# Tuning a minibinder against carbamate kinase

The target is a carbamate kinase from Streptomycetaceae, possibly one domain of it: MRIVVSIDTDTFTEGDDIAVDLAAASLAELPQAGHEIVVVHGGPVETQAATGSRLVRALDALLAGRTVVALVTHAQVGAHDPLVHRPDRPLVRPQAVPEAQVVRELLADGTVVVCGGGIPVVRERGTARLRTVPVTVDPDRTAALLAVELDADILLFLTSATHLFAESGHGRPRPLLRLTPDELSGTRLPEAVIARAAVAADFVTRTGELAAVGPVDNALGILLGTTGTLIRPAPASLPAAD

The starting design is a 65-residue minibinder: MSKEWKEKMKKEFDETLEELEDIEGDLDEEQVKDIEKFINSYGDLDEETKEFKKEAKEIIDRKRK

A model of the two together, with the target as the first chain:
Amino acid sequence: MRIVVSIDTDTFTEGDDIAVDLAAASLAELPQAGHEIVVVHGGPVETQAATGSRLVRALDALLAGRTVVALVTHAQVGAHDPLVHRPDRPLVRPQAVPEAQVVRELLADGTVVVCGGGIPVVRERGTARLRTVPVTVDPDRTAALLAVELDADILLFLTSATHLFAESGHGRPRPLLRLTPDELSGTRLPEAVIARAAVAADFVTRTGELAAVGPVDNALGILLGTTGTLIRPAPASLPAAD
Amino acid sequence: MSKEWKEKMKKEFDETLEELEDIEGDLDEEQVKDIEKFINSYGDLDEETKEFKKEAKEIIDRKRK
Repeated sequence: MRIVVSIDTDTFTEGDDIAVDLAAASLAELPQAGHEIVVVHGGPVETQAATGSRLVRALDALLAGRTVVALVTHAQVGAHDPLVHRPDRPLVRPQAVPEAQVVRELLADGTVVVCGGGIPVVRERGTARLRTVPVTVDPDRTAALLAVELDADILLFLTSATHLFAESGHGRPRPLLRLTPDELSGTRLPEAVIARAAVAADFVTRTGELAAVGPVDNALGILLGTTGTLIRPAPASLPAAD
Repeated sequence: MSKEWKEKMKKEFDETLEELEDIEGDLDEEQVKDIEKFINSYGDLDEETKEFKKEAKEIIDRKRK
């Protein structure tokens, strides 16, 4: 399968490779099982290259005989997007990942690709030139957009949690196992995961492909269905009219 | 979704509609294309987002001419 992975890097502490090595060990199982992967990492845009280097070095140590590469990644936003020029530097949704075609070519050669969350850019009027803009792009949305542009079979979110958990008014949060985008949208979720759930639901609705959320230390288990939350399209329904 | 999240989304939608209304002059084809891509980046899963998209499209249609 072709898999785009969005990975949280909040636990990647400076000077300590435990979290990076754990993530890399988990991620490396995917190409070893025959999958094509692109890893999209979060974190501040100013540290994108350093984070990519940490992931590449850890993955390279585990994937002898494979090329592992990091790309400085951009998130193209609309020059006339109403949010781009706001003084409060809002969260803006990307429209394109300029590197997507290069990523596709690298995947076809068996290369494992690491991308950043995307440096926000606009295309200057009347030219091919890109210019940075002072906005924020959610790395999950960059990953989803890249998954669309690459025709990925699954968009995989790796987190510190085993599942998405539904909130309950009466007891412990309930792990979500498998659900449609509509079911996910109707589920009460903790605020911290609502944005990611929306990205997953939007991706599945738009593409008809899969999304999943699960533990960073067991990516292969999520694909095999032994852990994590699967978001999948609604089953085909009968036509509304004959 | 939490009450707080719904309030944040409504605030963001209202602010965005004001920004669109405040654009001076008529919109050219490049501006319309970018704003339509922005509107279409939102999904159709909930009624509040659908209403936002409808209102935003109405604003740009008025300014296109």

The site takes in the target's stretch from Gly78 to Gln95, along with Arg125, Arg141 and a largely helical region from Pro181 to Arg206. It offers a mixture of nonpolar, polar and charged groups.

Every structure and binding effect here comes from computation, and none from measurement. Each round makes one mutation in the template, the best binder so far.

## Round 1: Glu15Pro

What happens when Glu15Pro puts a proline in the binder's first helix?

Prediction: Computed affinity falls. Neither the starting design nor the mutant can be placed reliably on the target, so contacts offer no explanation. Proline lacks the backbone NH that a helix uses for hydrogen bonding, and may disturb the fold.

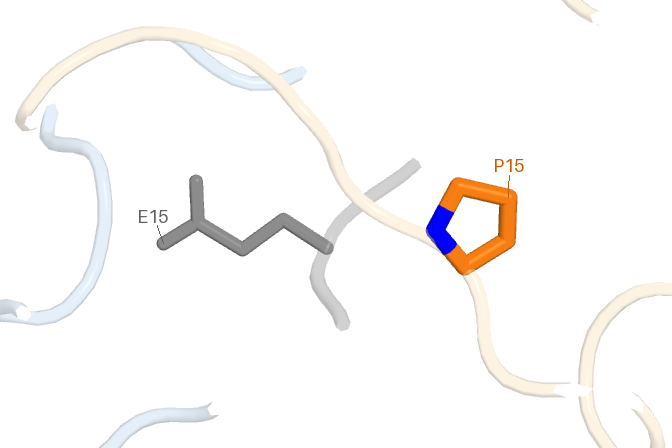
Glu15Pro, with the old binder laid onto the new pose, the old side chain gray and the new one orange; target residues, blue in other close-ups, are too distant to appear. Here and below, any dashes link polar atoms that lie close in one sampled model; the text follows the consensus of the predictions, so the two can differ.

## Round 2: Asn40Trp

How does the second helix take a large aromatic group, as in Asn40Trp?

Prediction: Modelled affinity drops, and the starting design remains the template. The binding position is uncertain with either residue, leaving the cause open.

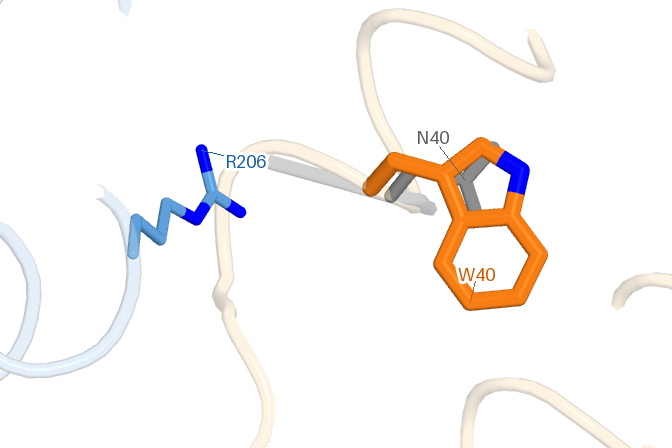
Asn40Trp, shown with the target's Arg206.

## Round 3: Asp34His

What does Asp34His do by exchanging an acid for an imidazole ring in the second helix?

Prediction: It lowers predicted affinity, so Asp34 stays. There is still no dependable arrangement of the complex from which to read a reason.

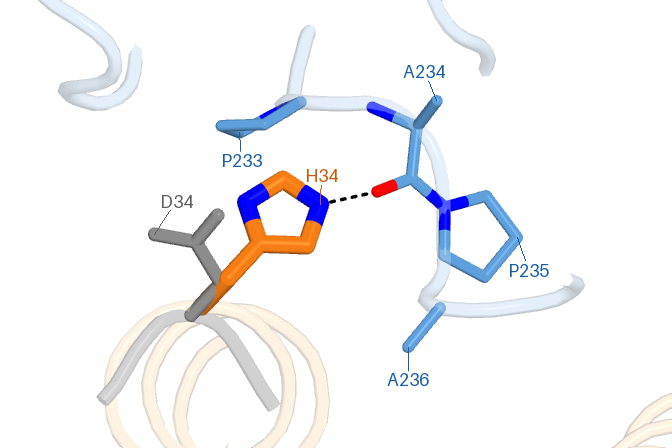
Asp34His, with the old binder laid onto the new pose and target residues Pro233 to Ala236 drawn.

## Round 4: Tyr42Gln

Tyr42Gln replaces an aromatic loop residue with a flexible amide. Which way does binding move?

Prediction: Expected affinity falls, and Tyr42 is retained. Neither version settles convincingly on the target, so the loss cannot be traced to a contact.

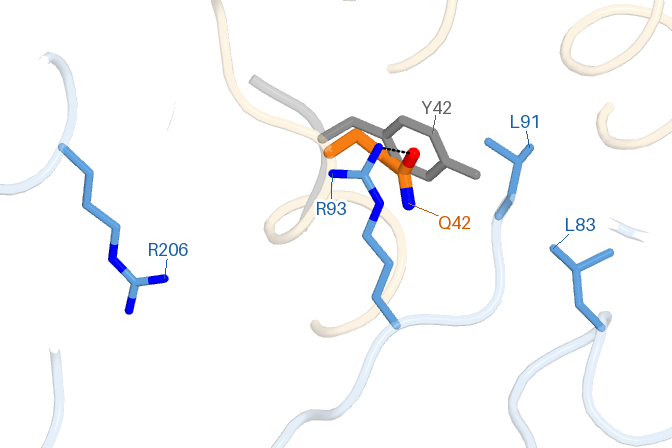
Tyr42Gln, with the target's Leu83, Leu91, Arg93 and Arg206.

## Round 5: Glu19Ala

What follows when Glu19Ala trims an acidic side chain in the first helix to a methyl group?

Prediction: Computed affinity rises, and this variant becomes the template. The binder, previously hard to place, now adopts a credible pose with Ala19 against the target's Pro82. A small nonpolar group probably suits the proline ring better than a carboxylate, which is costly to remove from water. Alanine also favors helices.

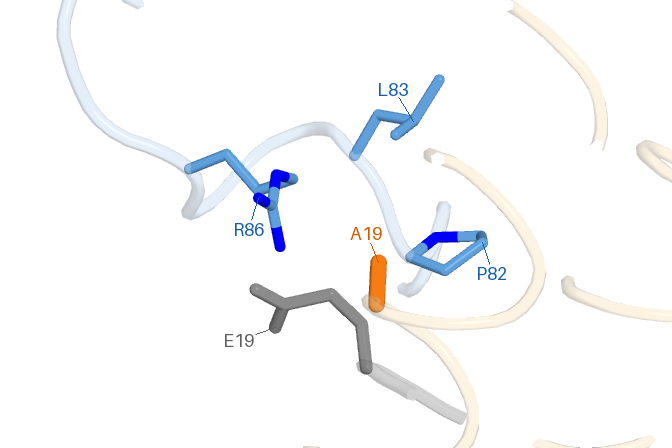
Glu19Ala, with the target's Pro82, Leu83 and Arg86.

## Round 6: Glu30Asn

How does the binder respond to Glu30Asn, which shortens and neutralizes a side chain in the second helix?

Prediction: Modelled affinity falls sharply, so Glu30 is kept. The glutamate lies against the target's Arg125 and forms a salt bridge with it, whereas with asparagine the whole pose becomes uncertain. This suggests that the charge pair helps hold the binder in position.

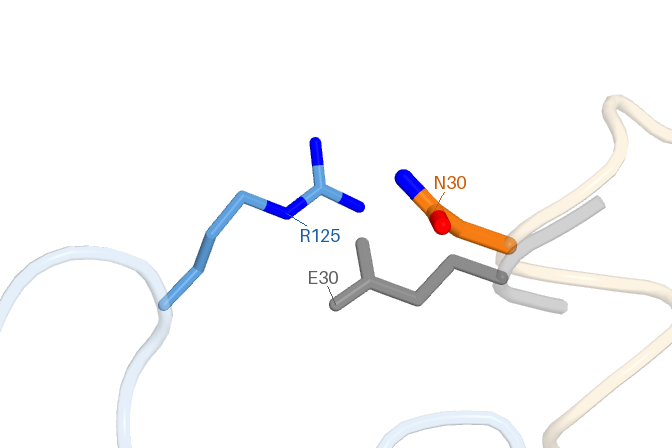
Glu30Asn, shown with the target's Arg125.

## Round 7: Phe38Thr

Phe38Thr trades an aromatic ring in the second helix for a small, hydroxyl-bearing side chain. What is the result?

Prediction: A large rise in computed affinity makes this the new template. Phe38 rested on the target's Asp81, Pro82 and Leu83. Thr38 stays against Asp81 and adds a hydrogen bond to it. Nearby, the binder's Asp34 gains contact with the target's Gly78 and hydrogen bonds to the backbone of Ala79 and His80. The smaller residue may let the helix seat more closely against this loop.

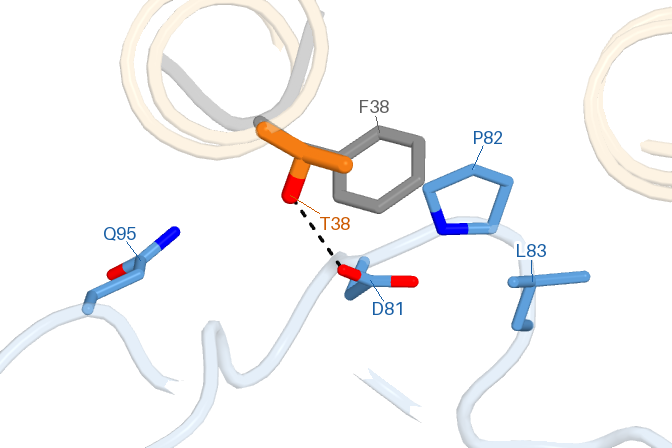
Phe38Thr, with the target's Asp81, Pro82, Leu83 and Gln95.

## Round 8: Lys8Phe

What comes of Lys8Phe, which puts a nonpolar ring in place of a positive charge in the first helix?

Prediction: Expected affinity rises, and Phe8 is carried forward. Both residues touch the target's Ile194 and Ala195, but a ring plausibly matches this hydrophobic surface better than a flexible, charged chain. The binder's Trp5 also gains contact with the target's Ala201.

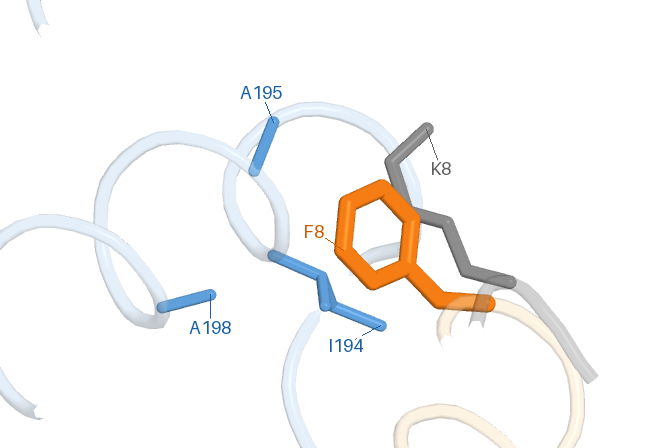
Lys8Phe, with the target's Ile194, Ala195 and Ala198.

## Round 9: Trp5Glu

One helical turn away, Trp5Glu swaps an indole for an acid. How does the design fare?

Prediction: Its modelled affinity falls steeply, and the template keeps Trp5. Tryptophan spreads across the target's Leu184, Ser185, Leu189, Ile194, Ala197, Ala198 and Ala201, while glutamate reaches only Ile194. The binder's Ser2 also loses its hydrogen bond to the target's Thr187 backbone. This mostly nonpolar patch appears to need a broad hydrophobic partner.

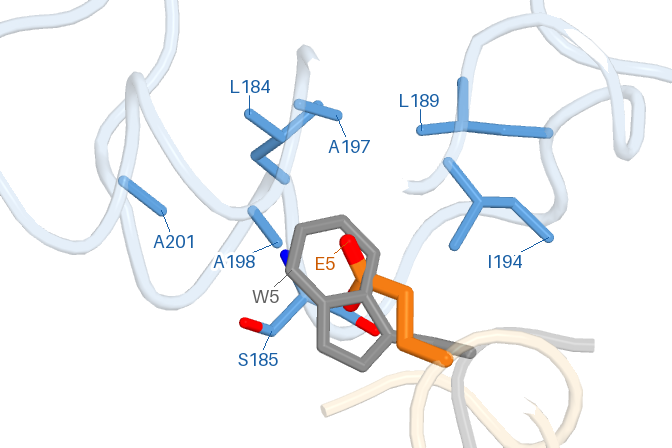
Trp5Glu, with target residues including Leu184, Leu189, Ile194 and Ala201.

## Round 10: Met1Gln

Does Met1Gln, a polar substitution at the binder's N terminus, make a difference?

Prediction: Computed affinity goes up, so Gln1 joins the template. Methionine only grazed the target's Ser185 and Gly186, whereas glutamine settles against Ser185. Farther off, the binder's Phe8 now meets the target's Ala198, and its Ile23 meets the target's Pro82. An amide may suit this polar spot better, though the gain could also reflect those distant adjustments.

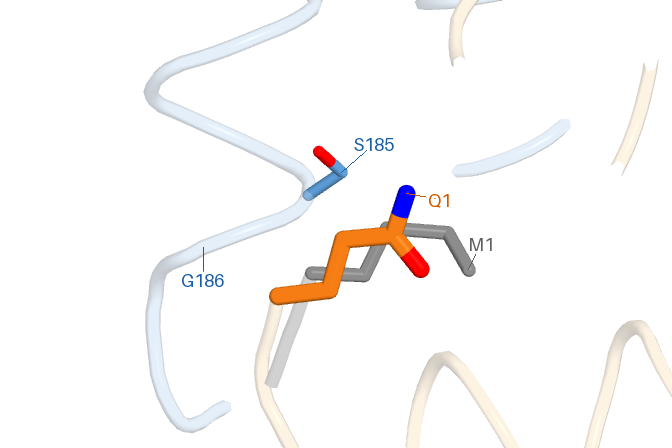
Met1Gln, with the target's Ser185 and Gly186.

## Round 11: Thr38Tyr

What if Thr38Tyr keeps a hydroxyl at position 38 but mounts it on a ring?

Prediction: Expected affinity falls a long way, and Thr38 stays. In the current template, threonine touches the target's Arg93 and hydrogen bonds to Gln95. Tyrosine contacts Asp81, Pro82, Val92 and Arg93, and bonds to the Arg93 backbone.

Elsewhere, the binder's Thr16 and Leu45 gain contacts, but its Glu12 loses a salt bridge to the target's Arg141, and the contacts that Phe8 and Ile23 just acquired disappear. Both phenylalanine and tyrosine do much worse than threonine here, suggesting that a bulky ring compromises the wider fit despite touching more neighbors.

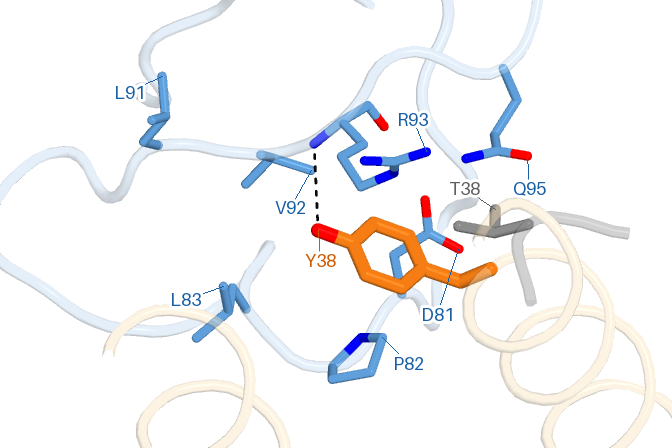
Thr38Tyr, with target residues including Asp81, Pro82, Arg93 and Gln95.

## Round 12: Lys37Thr

Next door in the second helix, what is the effect of removing a positive charge with Lys37Thr?

Prediction: Modelled affinity is about the same, and the template is unchanged. Either side chain leans on the target's Gln95, so this contact seems to need neither lysine's length nor its charge.

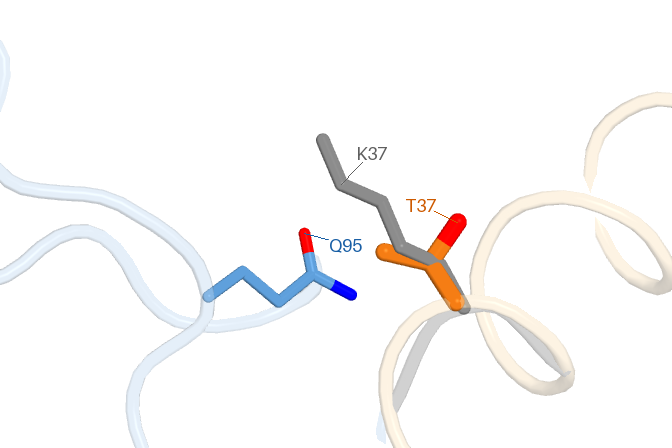
Lys37Thr, shown with the target's Gln95.

## Round 13: Asp34Tyr

How does Asp34Tyr, which replaces a short acid with a phenol, affect the complex?

Prediction: There is a large fall in computed affinity, so Asp34 remains. Aspartate fits against the target's Gly78 and His80, hydrogen bonding to the backbone of Ala79 and His80 as well as to Gln95. With tyrosine, no reliable pose emerges. A compact carboxylate is well suited to accepting bonds from backbone NH groups, an arrangement tyrosine probably cannot reproduce. Histidine also did worse here, although in a template without a settled pose.

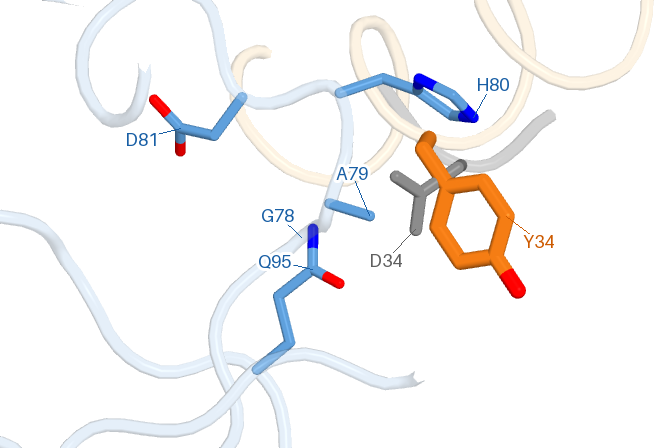
Asp34Tyr, with the target's Gly78, Ala79, His80, Asp81 and Gln95.

## Round 14: Phe8Tyr

What changes when Phe8Tyr adds a hydroxyl to this ring in the first helix?

Prediction: Expected affinity holds roughly steady, and Phe8 is retained. Both rings cover the target's Ile194, Ala195 and Ala198, which suggests that the aromatic surface does the work.

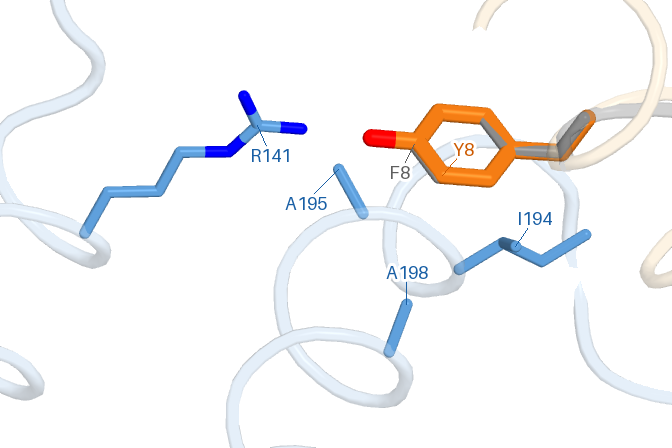
Phe8Tyr, with the target's Arg141, Ile194, Ala195 and Ala198.

## Round 15: Ser2Asp

Ser2Asp brings a negative charge to the binder's N-terminal loop. What happens to binding?

Prediction: Modelled affinity declines, and Ser2 stays. Serine makes a backbone-to-backbone hydrogen bond with the target's Ser185 and also bonds to the Thr187 backbone. Aspartate merely brushes Ser185 and Gly186. The binder's Phe8 loses the target's Ala198, and its Asp22 loses a salt bridge to the target's Arg86. Serine's hydroxyl can donate a hydrogen bond whereas a carboxylate cannot, which may explain the difference.

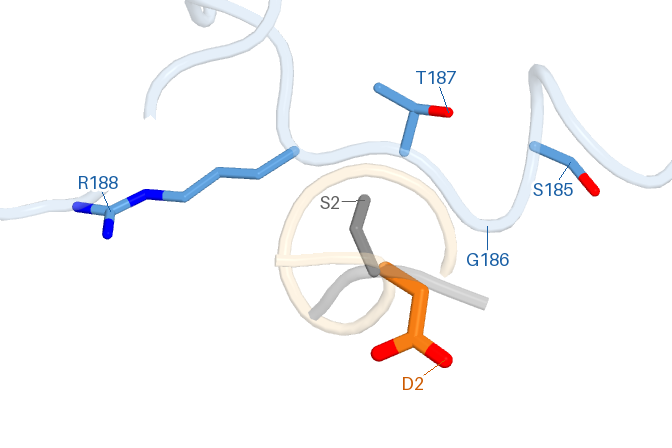
Ser2Asp, with the target's Ser185, Gly186, Thr187 and Arg188.

## What this target wants from a binder

The best design carries Met1Gln+Lys8Phe+Glu19Ala+Phe38Thr, and its predicted affinity is far above that of the start, with a confidently modelled interface.

Its sequence is: QSKEWKEFMKKEFDETLEALEDIEGDLDEEQVKDIEKTINSYGDLDEETKEFKKEAKEIIDRKRK

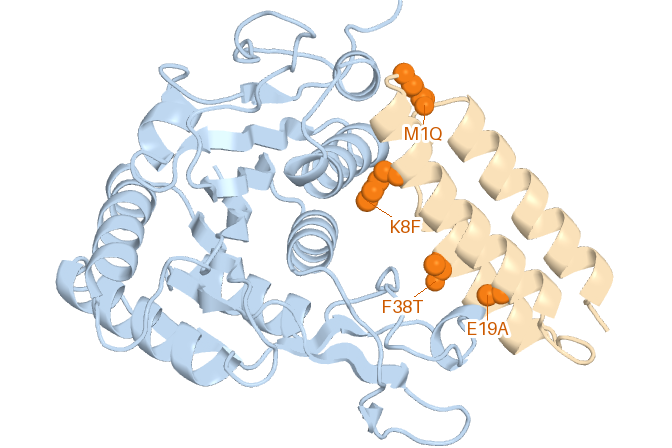
The whole final complex, with the target pale blue, the binder pale orange and side chains that differ from the start as orange spheres.

In the binder's first helix, the predictions favor aromatic residues over the target's hydrophobic patch: tryptophan at position 5 against Leu184, Leu189 and nearby alanines, and phenylalanine or tyrosine at position 8 against Ile194. They prefer a small nonpolar residue at position 19, facing the target's Pro82 and Leu83. At the binder's tip, Gln1 and Ser2 suit the target's Ser185 to Thr187 stretch.

In the second helix, the predictions favor polar side chains: Glu30 to pair with the target's Arg125, Asp34 to bond to its Ala79 and His80 backbone, and a compact threonine at position 38. Position 37 accepts lysine or threonine. Salt bridges from the binder's Glu12 to the target's Arg141, Glu18 and Asp22 to Arg86, and Asp28 to Arg125 also appear in the model, though these positions are untested.

The predictions argue against charged residues at positions 5, 8 and 19, rings at 34 and 38, aspartate at 2 and loss of the acid at 30.